Interviewer: The target is the ribonuclease VapC from Comamonadaceae, and the binder is a small 82-residue protein.
Target sequence: MSVKYLLDTNTLIYAQKRQGQCLPRIAQHPSEGLVWSVVSLQELAFGMGKSAYPERMKAYLEALKHLYALLNFDGACAERAGQLRAQLALQGTPIGPYDLQIAATALVHGLTLVSRNTREFARVPGLLFEDWYE
Starting binder: SFDPTSDEFERAAESRAERFAANPEALDEFLAEIERAPSVDLWIFGFQTLIFLGAGALKSGGPPKERWERATERLAAVLKSV

A model of the two together, with the target as the first chain:
Amino acid sequence: MSVKYLLDTNTLIYAQKRQGQCLPRIAQHPSEGLVWSVVSLQELAFGMGKSAYPERMKAYLEALKHLYALLNFDGACAERAGQLRAQLALQGTPIGPYDLQIAATALVHGLTLVSRNTREFARVPGLLFEDWYE
Amino acid sequence: SFDPTSDEFERAAESRAERFAANPEALDEFLAEIERAPSVDLWIFGFQTLIFLGAGALKSGGPPKERWERATERLAAVLKSV
């Protein structure tokens, strides 16, 4: 495997809604080259729980679980997230807590993060990222 | 050029999923078509079809989860072979 990508929560939402180029870009990669995070699963499950019509999202999440590896937020990720949070706080450039956890996961696993939120992720030292929306 | 975000693709996928709910054996033939001549467009169409089929199954309380899971795994294998 050459390069592996971690899809952020919004990229998964854009793909689900067929917005932008996220779904076509995902379809162009072998399934073992893409992963997602339990952090995103938690966010999507929250959105599904508030939905009046959750069935499409539930089917989507089940399909993602069968297609792509789902990464846990383990102790290594937690330690890296704490270090990153301190670093960004000292810089005066904090990012959202779920974005922080996803970035830390990408750093721990040496993954390129796929996100449209490039302005925030540009603040994260050492993080490789791409925007697949356009 | 193709547009996988078009409402036409979504409506066609939804219509096909409804037919598969009524005739599950047709799902196997649909997947065989994709496996025989894979493309990004066909994969996206298949993926959207399976999402609608899964959503319909969850709503109805109904069909064998294992059949939908196996169909999804077949579609995933298309990406690995391409």
Nothing here is measured: the structures are computed, and each effect on binding is a judgement drawn from how a structure prediction model scores the interface. The first mutant changes isoleucine 51 to valine. What does that do?

Designer: Ile51 sits on the binder's third helix, against the target's Ala59 and Tyr60. By the score, the mutant is level with the starting design, which remains the best design so far. Val51 keeps both contacts, probably because it is also nonpolar and only slightly smaller.

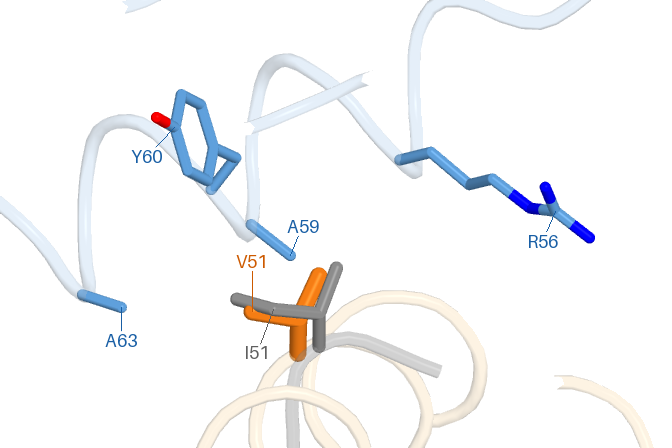
Isoleucine 51 to valine in close-up, with the old side chain gray, the new one orange, and the target's Arg56, Ala59, Tyr60 and Ala63 blue. Dashes in these pictures mark polar contacts in a single prediction; a bond that most other predictions lack is treated as absent in the text.

Interviewer: Next come four substitutions together: threonine 5 to isoleucine, serine 6 to glutamine, lysine 59 to leucine and leucine 79 to tyrosine.

Designer: In the best design so far, the backbones of Thr5 and Ser6, in a loop, hydrogen-bond to the target's Arg18. Lys59, on helix 3, lies against the target's Glu55, and Leu79, in the final loop, against its Ala27. The mutant is expected to be a much weaker binder, so none of the four is kept. The model settles on no clear arrangement, leaving no new contacts to read. One possible factor is that Leu59 lacks the positive charge that suits Glu55.

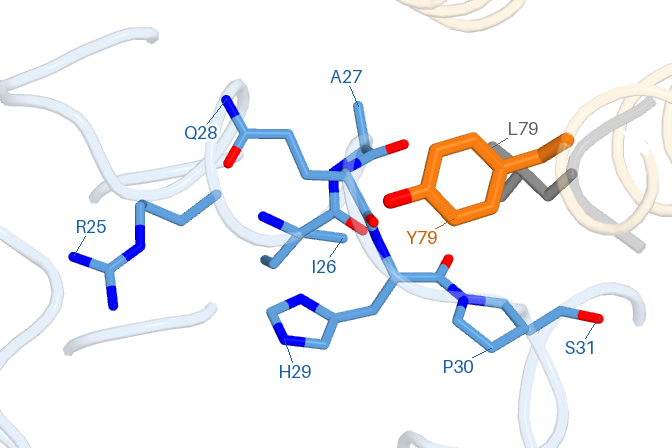
Leucine 79 to tyrosine, laid onto the earlier design's pose, near the target's Ala27, His29 and Pro30.

Interviewer: And threonine 5 to valine, aspartate 7 to isoleucine, glutamate 10 to arginine and leucine 79 to methionine?

Designer: Asp7 and Glu10, on the first helix, both form salt bridges with the target's Arg18, and Glu10 also pairs with its Arg56. Thr5 offers its backbone hydrogen bond to Arg18, and Leu79 touches Ala27. Together, these substitutions are predicted to diminish binding sharply, and the best design so far stands. No reliable contacts emerge. Arg10 may repel the target's two arginines, though the mutant can't isolate that effect.

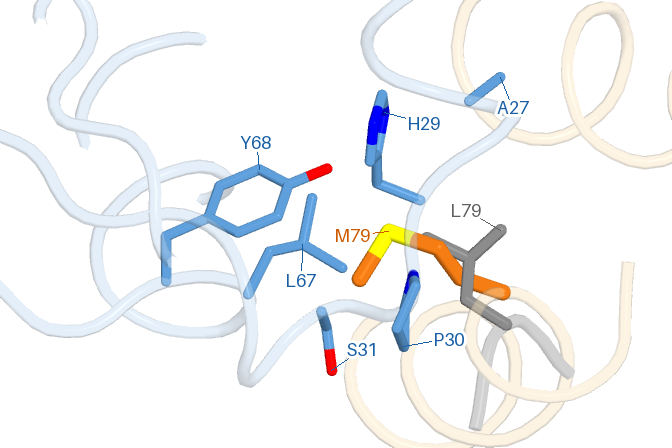
Leucine 79 to methionine, laid onto the earlier design's pose, near the target's Ala27, Leu67 and Tyr68.

Interviewer: What about isoleucine 44 to tryptophan with leucine 79 to phenylalanine?

Designer: Ile44, on helix 3, rests against the target's Leu23, Pro24 and Ala27, and Leu79 meets that same Ala27. The modelled interaction gets far weaker, and both original residues stay. The new interface is too uncertain to interpret. Both newcomers are bulkier, so crowding is a plausible cause.

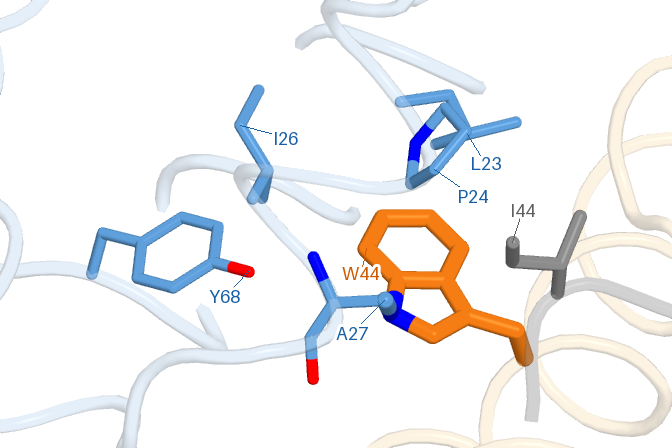
Isoleucine 44 to tryptophan beside the target's Leu23, Pro24 and Ala27.

Interviewer: Another mutant combines aspartate 7 to asparagine, isoleucine 51 to lysine, phenylalanine 52 to leucine and leucine 79 to phenylalanine.

Designer: Asp7 pairs with the target's Arg18, Ile51 covers Ala59 and Tyr60, Phe52 lies on Arg56, and Leu79 touches Ala27. Affinity is expected to be greatly reduced, so the set is dropped. With no dependable pose, individual effects stay hidden. Lys51 perhaps contributes by putting a charge where a nonpolar side chain sat.

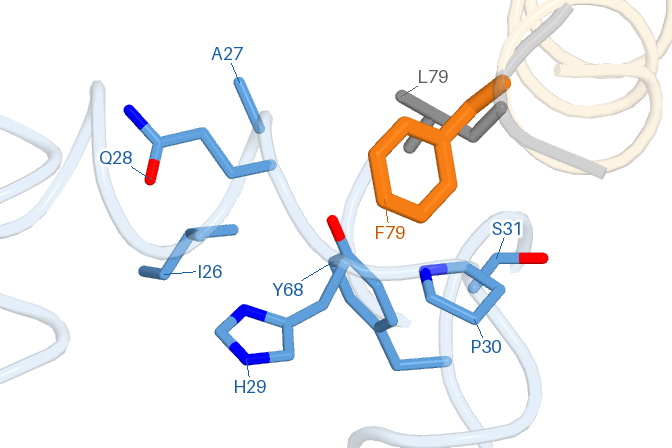
Leucine 79 to phenylalanine, laid onto the earlier design's pose, near the target's Ala27, Pro30 and Tyr68.

Interviewer: Now phenylalanine 47 to lysine and alanine 55 to arginine, both on helix 3.

Designer: Phe47 nestles against the target's Leu23, Tyr60 and Leu67, while Ala55 fits beside Glu55 and Arg56. This mutant is far inferior by the score, and neither substitution carries forward. The model gives no trustworthy view of the new side chains. Lys47 likely suits those largely nonpolar neighbors poorly.

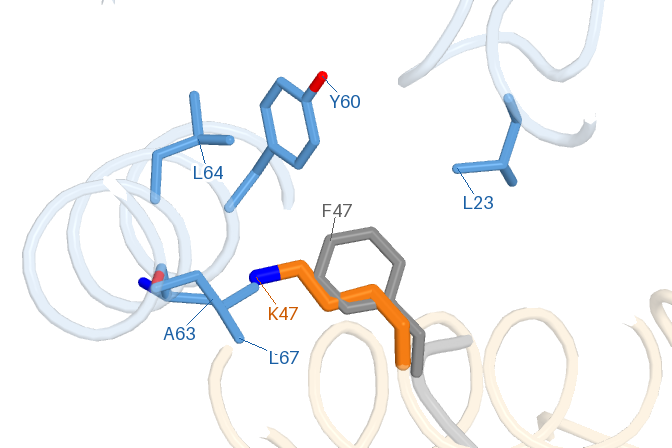
Phenylalanine 47 to lysine, laid onto the earlier design's pose, near the target's Leu23, Tyr60 and Leu67.

Interviewer: Suppose position 47 takes a negative charge instead: phenylalanine 47 to glutamate, with leucine 58 to isoleucine, glutamate 69 to tyrosine and leucine 79 to aspartate.

Designer: Phe47 has the contacts just described. Leu58, on helix 3, meets the target's Lys58 and Ala59; Glu69, on helix 4, meets His66; and Leu79 meets Ala27. Again, binding is predicted to diminish heavily, leaving the best design so far unchanged. The contacts can't be resolved. Glu47 brings a charge to the same nonpolar surroundings, which may hurt.

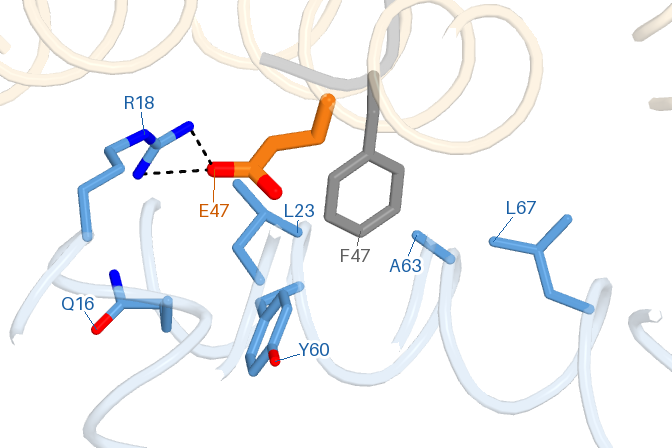
Phenylalanine 47 to glutamate near the target's Leu23, Tyr60 and Leu67.

Interviewer: And glutamate 10 to arginine, phenylalanine 47 to tryptophan, phenylalanine 52 to tyrosine and alanine 55 to proline?

Designer: Glu10 pairs with the target's Arg18 and Arg56. Phe47 sits among Leu23, Tyr60 and Leu67, Phe52 lies on Arg56, and Ala55 touches Glu55 and Arg56. A much weaker binder is expected, and all four originals remain. No clear interface survives in the model. Pro55 is a likely contributor, since proline tends to disrupt helices.

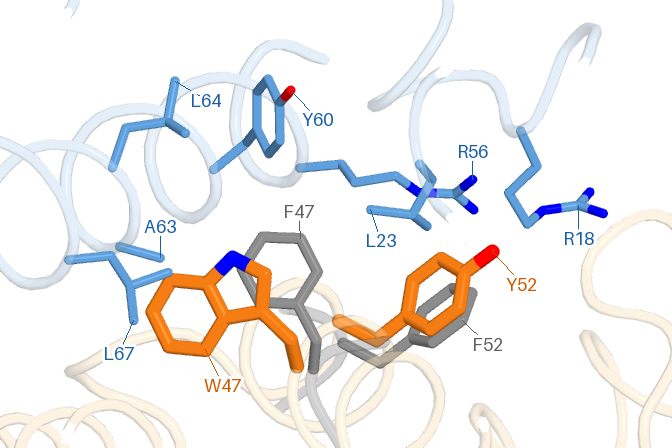
Phenylalanine 47 to tryptophan and phenylalanine 52 to tyrosine, laid onto the earlier design's pose, near the target's Leu23, Arg56 and Tyr60.

Interviewer: Threonine 5 to aspartate is a single substitution. How does it fare?

Designer: Thr5 contributes its backbone hydrogen bond to the target's Arg18. The score hardly moves, so threonine stays. Asp5 has no steady contact with the target, and the binder's Gln48 lets go of Arg18. Elsewhere, the binder's Phe2 reaches Pro24 and its Phe47 reaches Ala63, gains that may offset the losses.

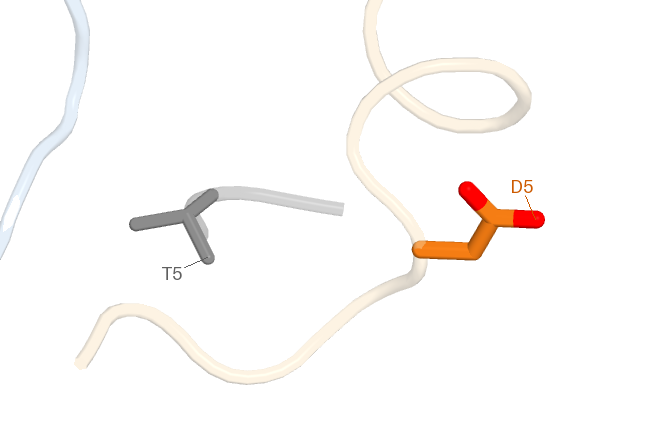
Threonine 5 to aspartate, with the old binder laid onto the new pose and no target residue close enough to be drawn.

Interviewer: Next are isoleucine 44 to threonine, glutamine 48 to glutamate, isoleucine 51 to proline and glutamate 73 to serine.

Designer: Ile44 covers the target's Leu23, Pro24 and Ala27; Gln48 touches Arg18; Ile51 covers Ala59 and Tyr60; and Glu73, on helix 4, only grazes His66. The modelled interaction becomes much weaker, and the set is discarded. Its contacts are too unsure to describe. Pro51 could be disturbing the helix.

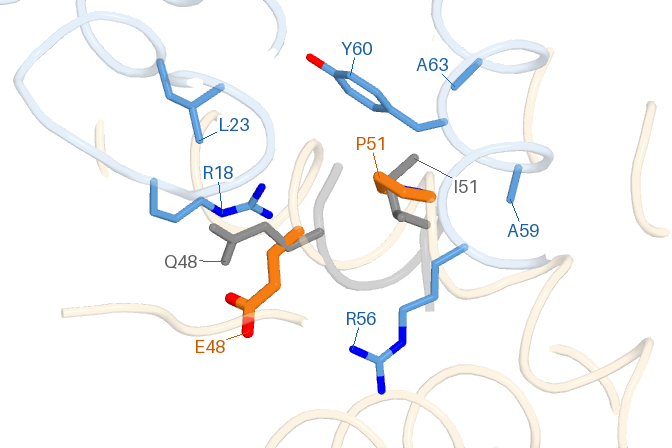
Isoleucine 51 to proline and glutamine 48 to glutamate near the target's Arg18, Ala59 and Tyr60.

Interviewer: What happens with tryptophan 43 to arginine?

Designer: Trp43, on helix 3, lies against the target's Ala27 and Leu67. The substitution is predicted to boost binding, and Arg43 joins the best design so far. Its side chain hydrogen-bonds to the backbone of the target's Ala27 and His29. Those polar contacts may compensate for the lost aromatic surface, while the binder's Leu50 also gains Ala63 and Leu67.

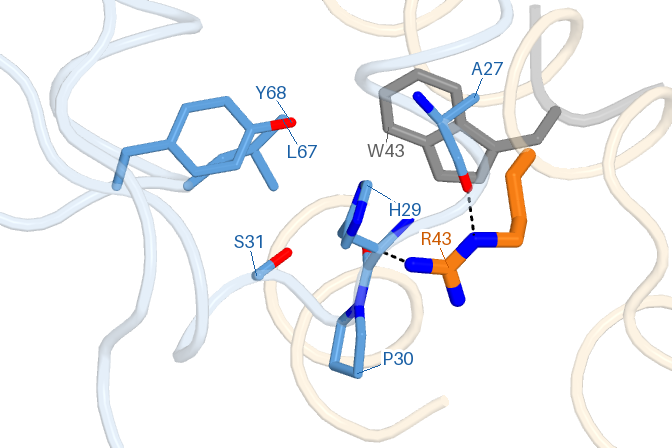
Tryptophan 43 to arginine beside the target's Ala27, His29 and Leu67.

Interviewer: With Arg43 in place, glutamate 73 becomes aspartate.

Designer: Glu73 has no steady contact in this version. The aspartate mutant is superior by the score and becomes the best design so far. Asp73 merely brushes the target's His66, keeping the negative charge on a shorter side chain. That slight contact doesn't really explain the gain.

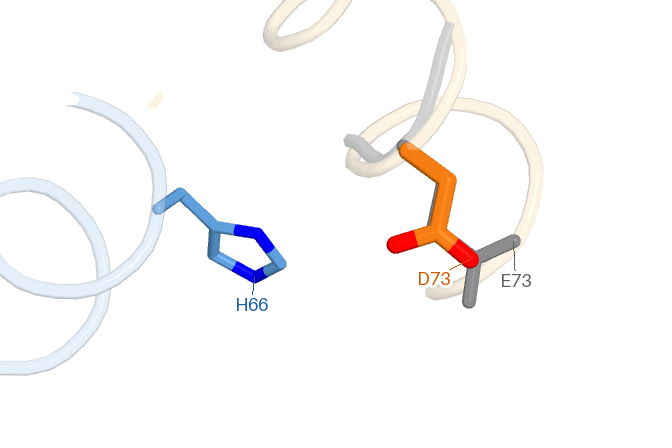
Glutamate 73 to aspartate near the target's His66.

Interviewer: Then isoleucine 44 to arginine, leucine 50 to isoleucine, alanine 55 to glycine and lysine 80 to arginine.

Designer: Ile44 keeps its place against the target's Leu23, Pro24 and Ala27. Leu50 touches Ala63 and Leu67, Ala55 has a marginal contact with Ala59, and Lys80, in the final loop, lies on Leu67. Affinity is expected to fall steeply, so nothing carries forward. The model offers no firm replacement interface. Arg44 probably fits badly, being charged among nonpolar residues.

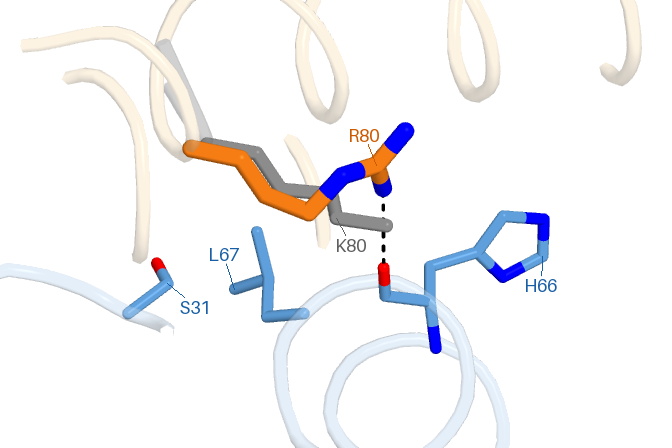
Lysine 80 to arginine near the target's Ser31, His66 and Leu67.

Interviewer: Now arginine 43 returns to tryptophan, alongside phenylalanine 47 to leucine, glutamate 69 to alanine and threonine 72 to valine.

Designer: Arg43 hydrogen-bonds to the backbone of the target's Ala27 and His29. Phe47 touches Leu23, Tyr60 and Leu67, Thr72 touches His66, and Glu69 has no steady contact. The combination is expected to enhance affinity, and all four substitutions are kept. Trp43 regains Ala27 and Leu67, Leu47 makes only light contacts, and Ala69 just reaches His66. Val72 adds Ala63 and Leu67, perhaps helped by its nonpolar side chain. But the whole pose shifts, with Asp7 losing Arg18, so no single substitution earns the credit.

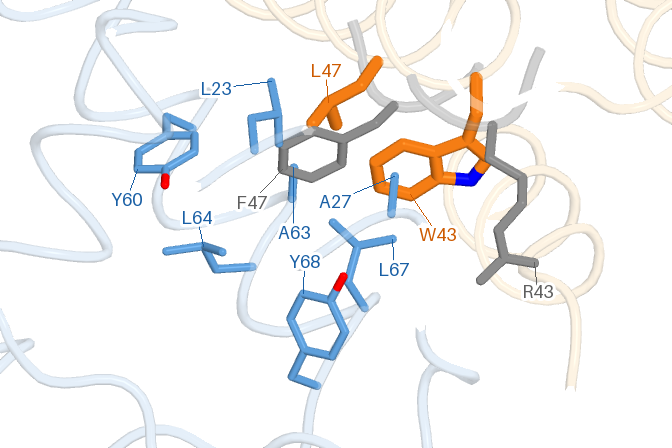
Arginine 43 to tryptophan and phenylalanine 47 to leucine near the target's Leu23, Ala27 and Leu67.

Interviewer: What about proline 63 to alanine with leucine 79 to asparagine?

Designer: Pro63, on helix 4, has no steady target contact, whereas Leu79 touches the target's Ala27, Pro30, Ser31 and Tyr68. This pair makes a stronger binder by prediction, and both substitutions enter the best design so far. Neither new residue holds the target steadily. The binder's Val40 gains Gln28 and its Leu58 gains Ala59 and Glu62, but other contacts disappear, so the cause stays open.

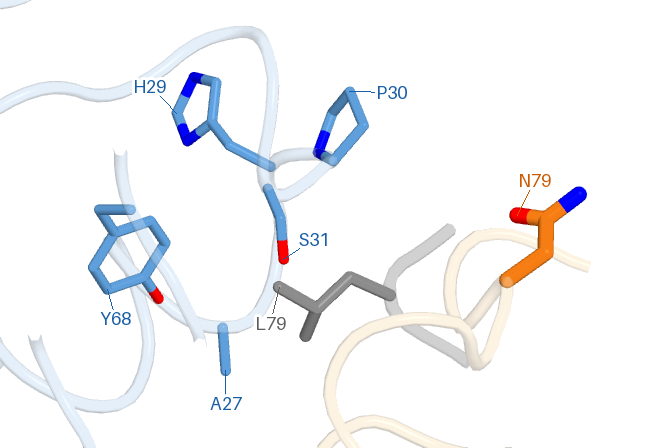
Leucine 79 to asparagine near the target's Ala27, Pro30 and Tyr68.

Interviewer: And proline 4 to lysine?

Designer: Pro4, near the binder's start, hydrogen-bonds through its backbone to the target's Arg18. The result is a tie, and proline stays. Lys4 finds no steady contact, and the binder's Glu14 loses its salt bridge with Arg56. However, Ser6 picks up a hydrogen bond to Arg18, possibly softening the loss.

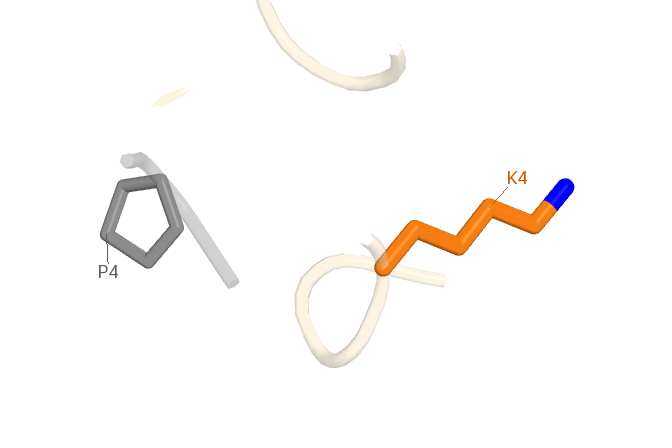
Proline 4 to lysine, with the old binder laid onto the new pose and no target residue close enough to be drawn.

Interviewer: Tryptophan 43 to phenylalanine comes with alanine 69 to glutamate. Does that pair change anything?

Designer: Trp43 rests on the target's Ala27 and Leu67, while Ala69 barely meets His66. Predicted binding is essentially unchanged, so neither substitution is adopted. Phe43 retains both contacts, plausibly because it is also aromatic, and Glu69 sits more firmly on His66. Lys80, though, loses its contacts with Ala27 and His29.

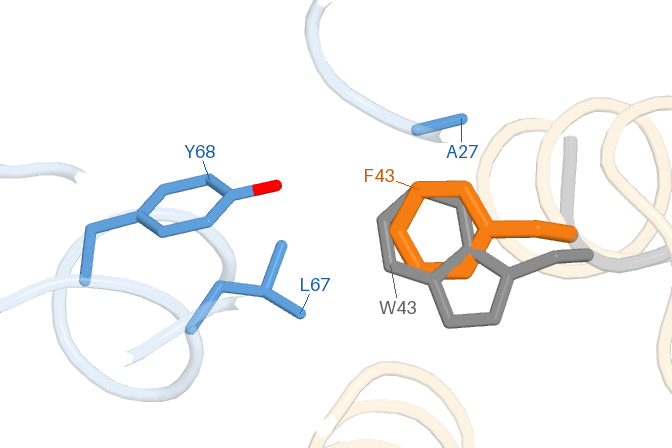
Tryptophan 43 to phenylalanine near the target's Ala27, Leu67 and Tyr68.

Interviewer: Which design finishes ahead?

Designer: It is the one carrying Leu47, Ala63, Ala69, Val72, Asp73 and Asn79, with Trp43 back as at the start. Its modelled interaction is far stronger than the starting design's.
Final binder: SFDPTSDEFERAAESRAERFAANPEALDEFLAEIERAPSVDLWIFGLQTLIFLGAGALKSGGAPKERWARAVDRLAAVNKSV

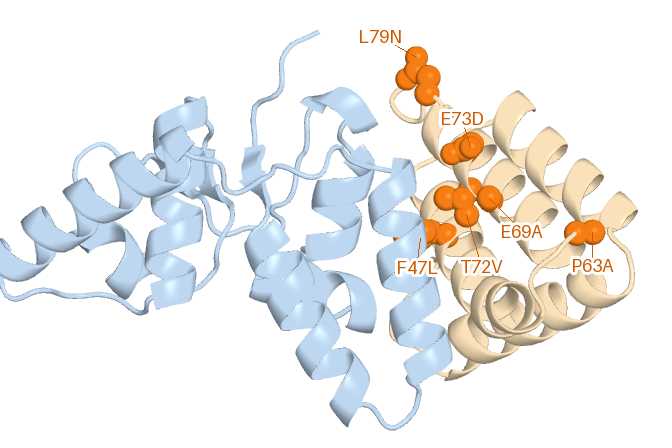
The whole final complex, with the target pale blue, the binder pale orange, and the side chains that differ from the start shown as orange spheres.

Interviewer: So what does this target want from a binder?

Designer: The predictions favor a nonpolar core on helix 3. Position 44 does best with isoleucine against the target's Leu23, Pro24 and Ala27; position 51 accepts isoleucine or valine near Tyr60; and position 47 suits phenylalanine or, in a winning combination, leucine. Charges at these three positions appear only in much weaker mutants, always with other substitutions, so avoiding them is sensible but not proven. Position 55 favors a small alanine, with the same caveat.

Position 43 is flexible: tryptophan, arginine and phenylalanine all appear in competitive designs. Near the target's Arg18 and Arg56, acids at positions 10 and 14 make sense, and arginine at 10 is best avoided. On helix 4, valine at 72 belongs to a favored combination, while aspartate at 73 helps by itself. Position 79 needs no large nonpolar side chain, since asparagine there is part of an improved pair.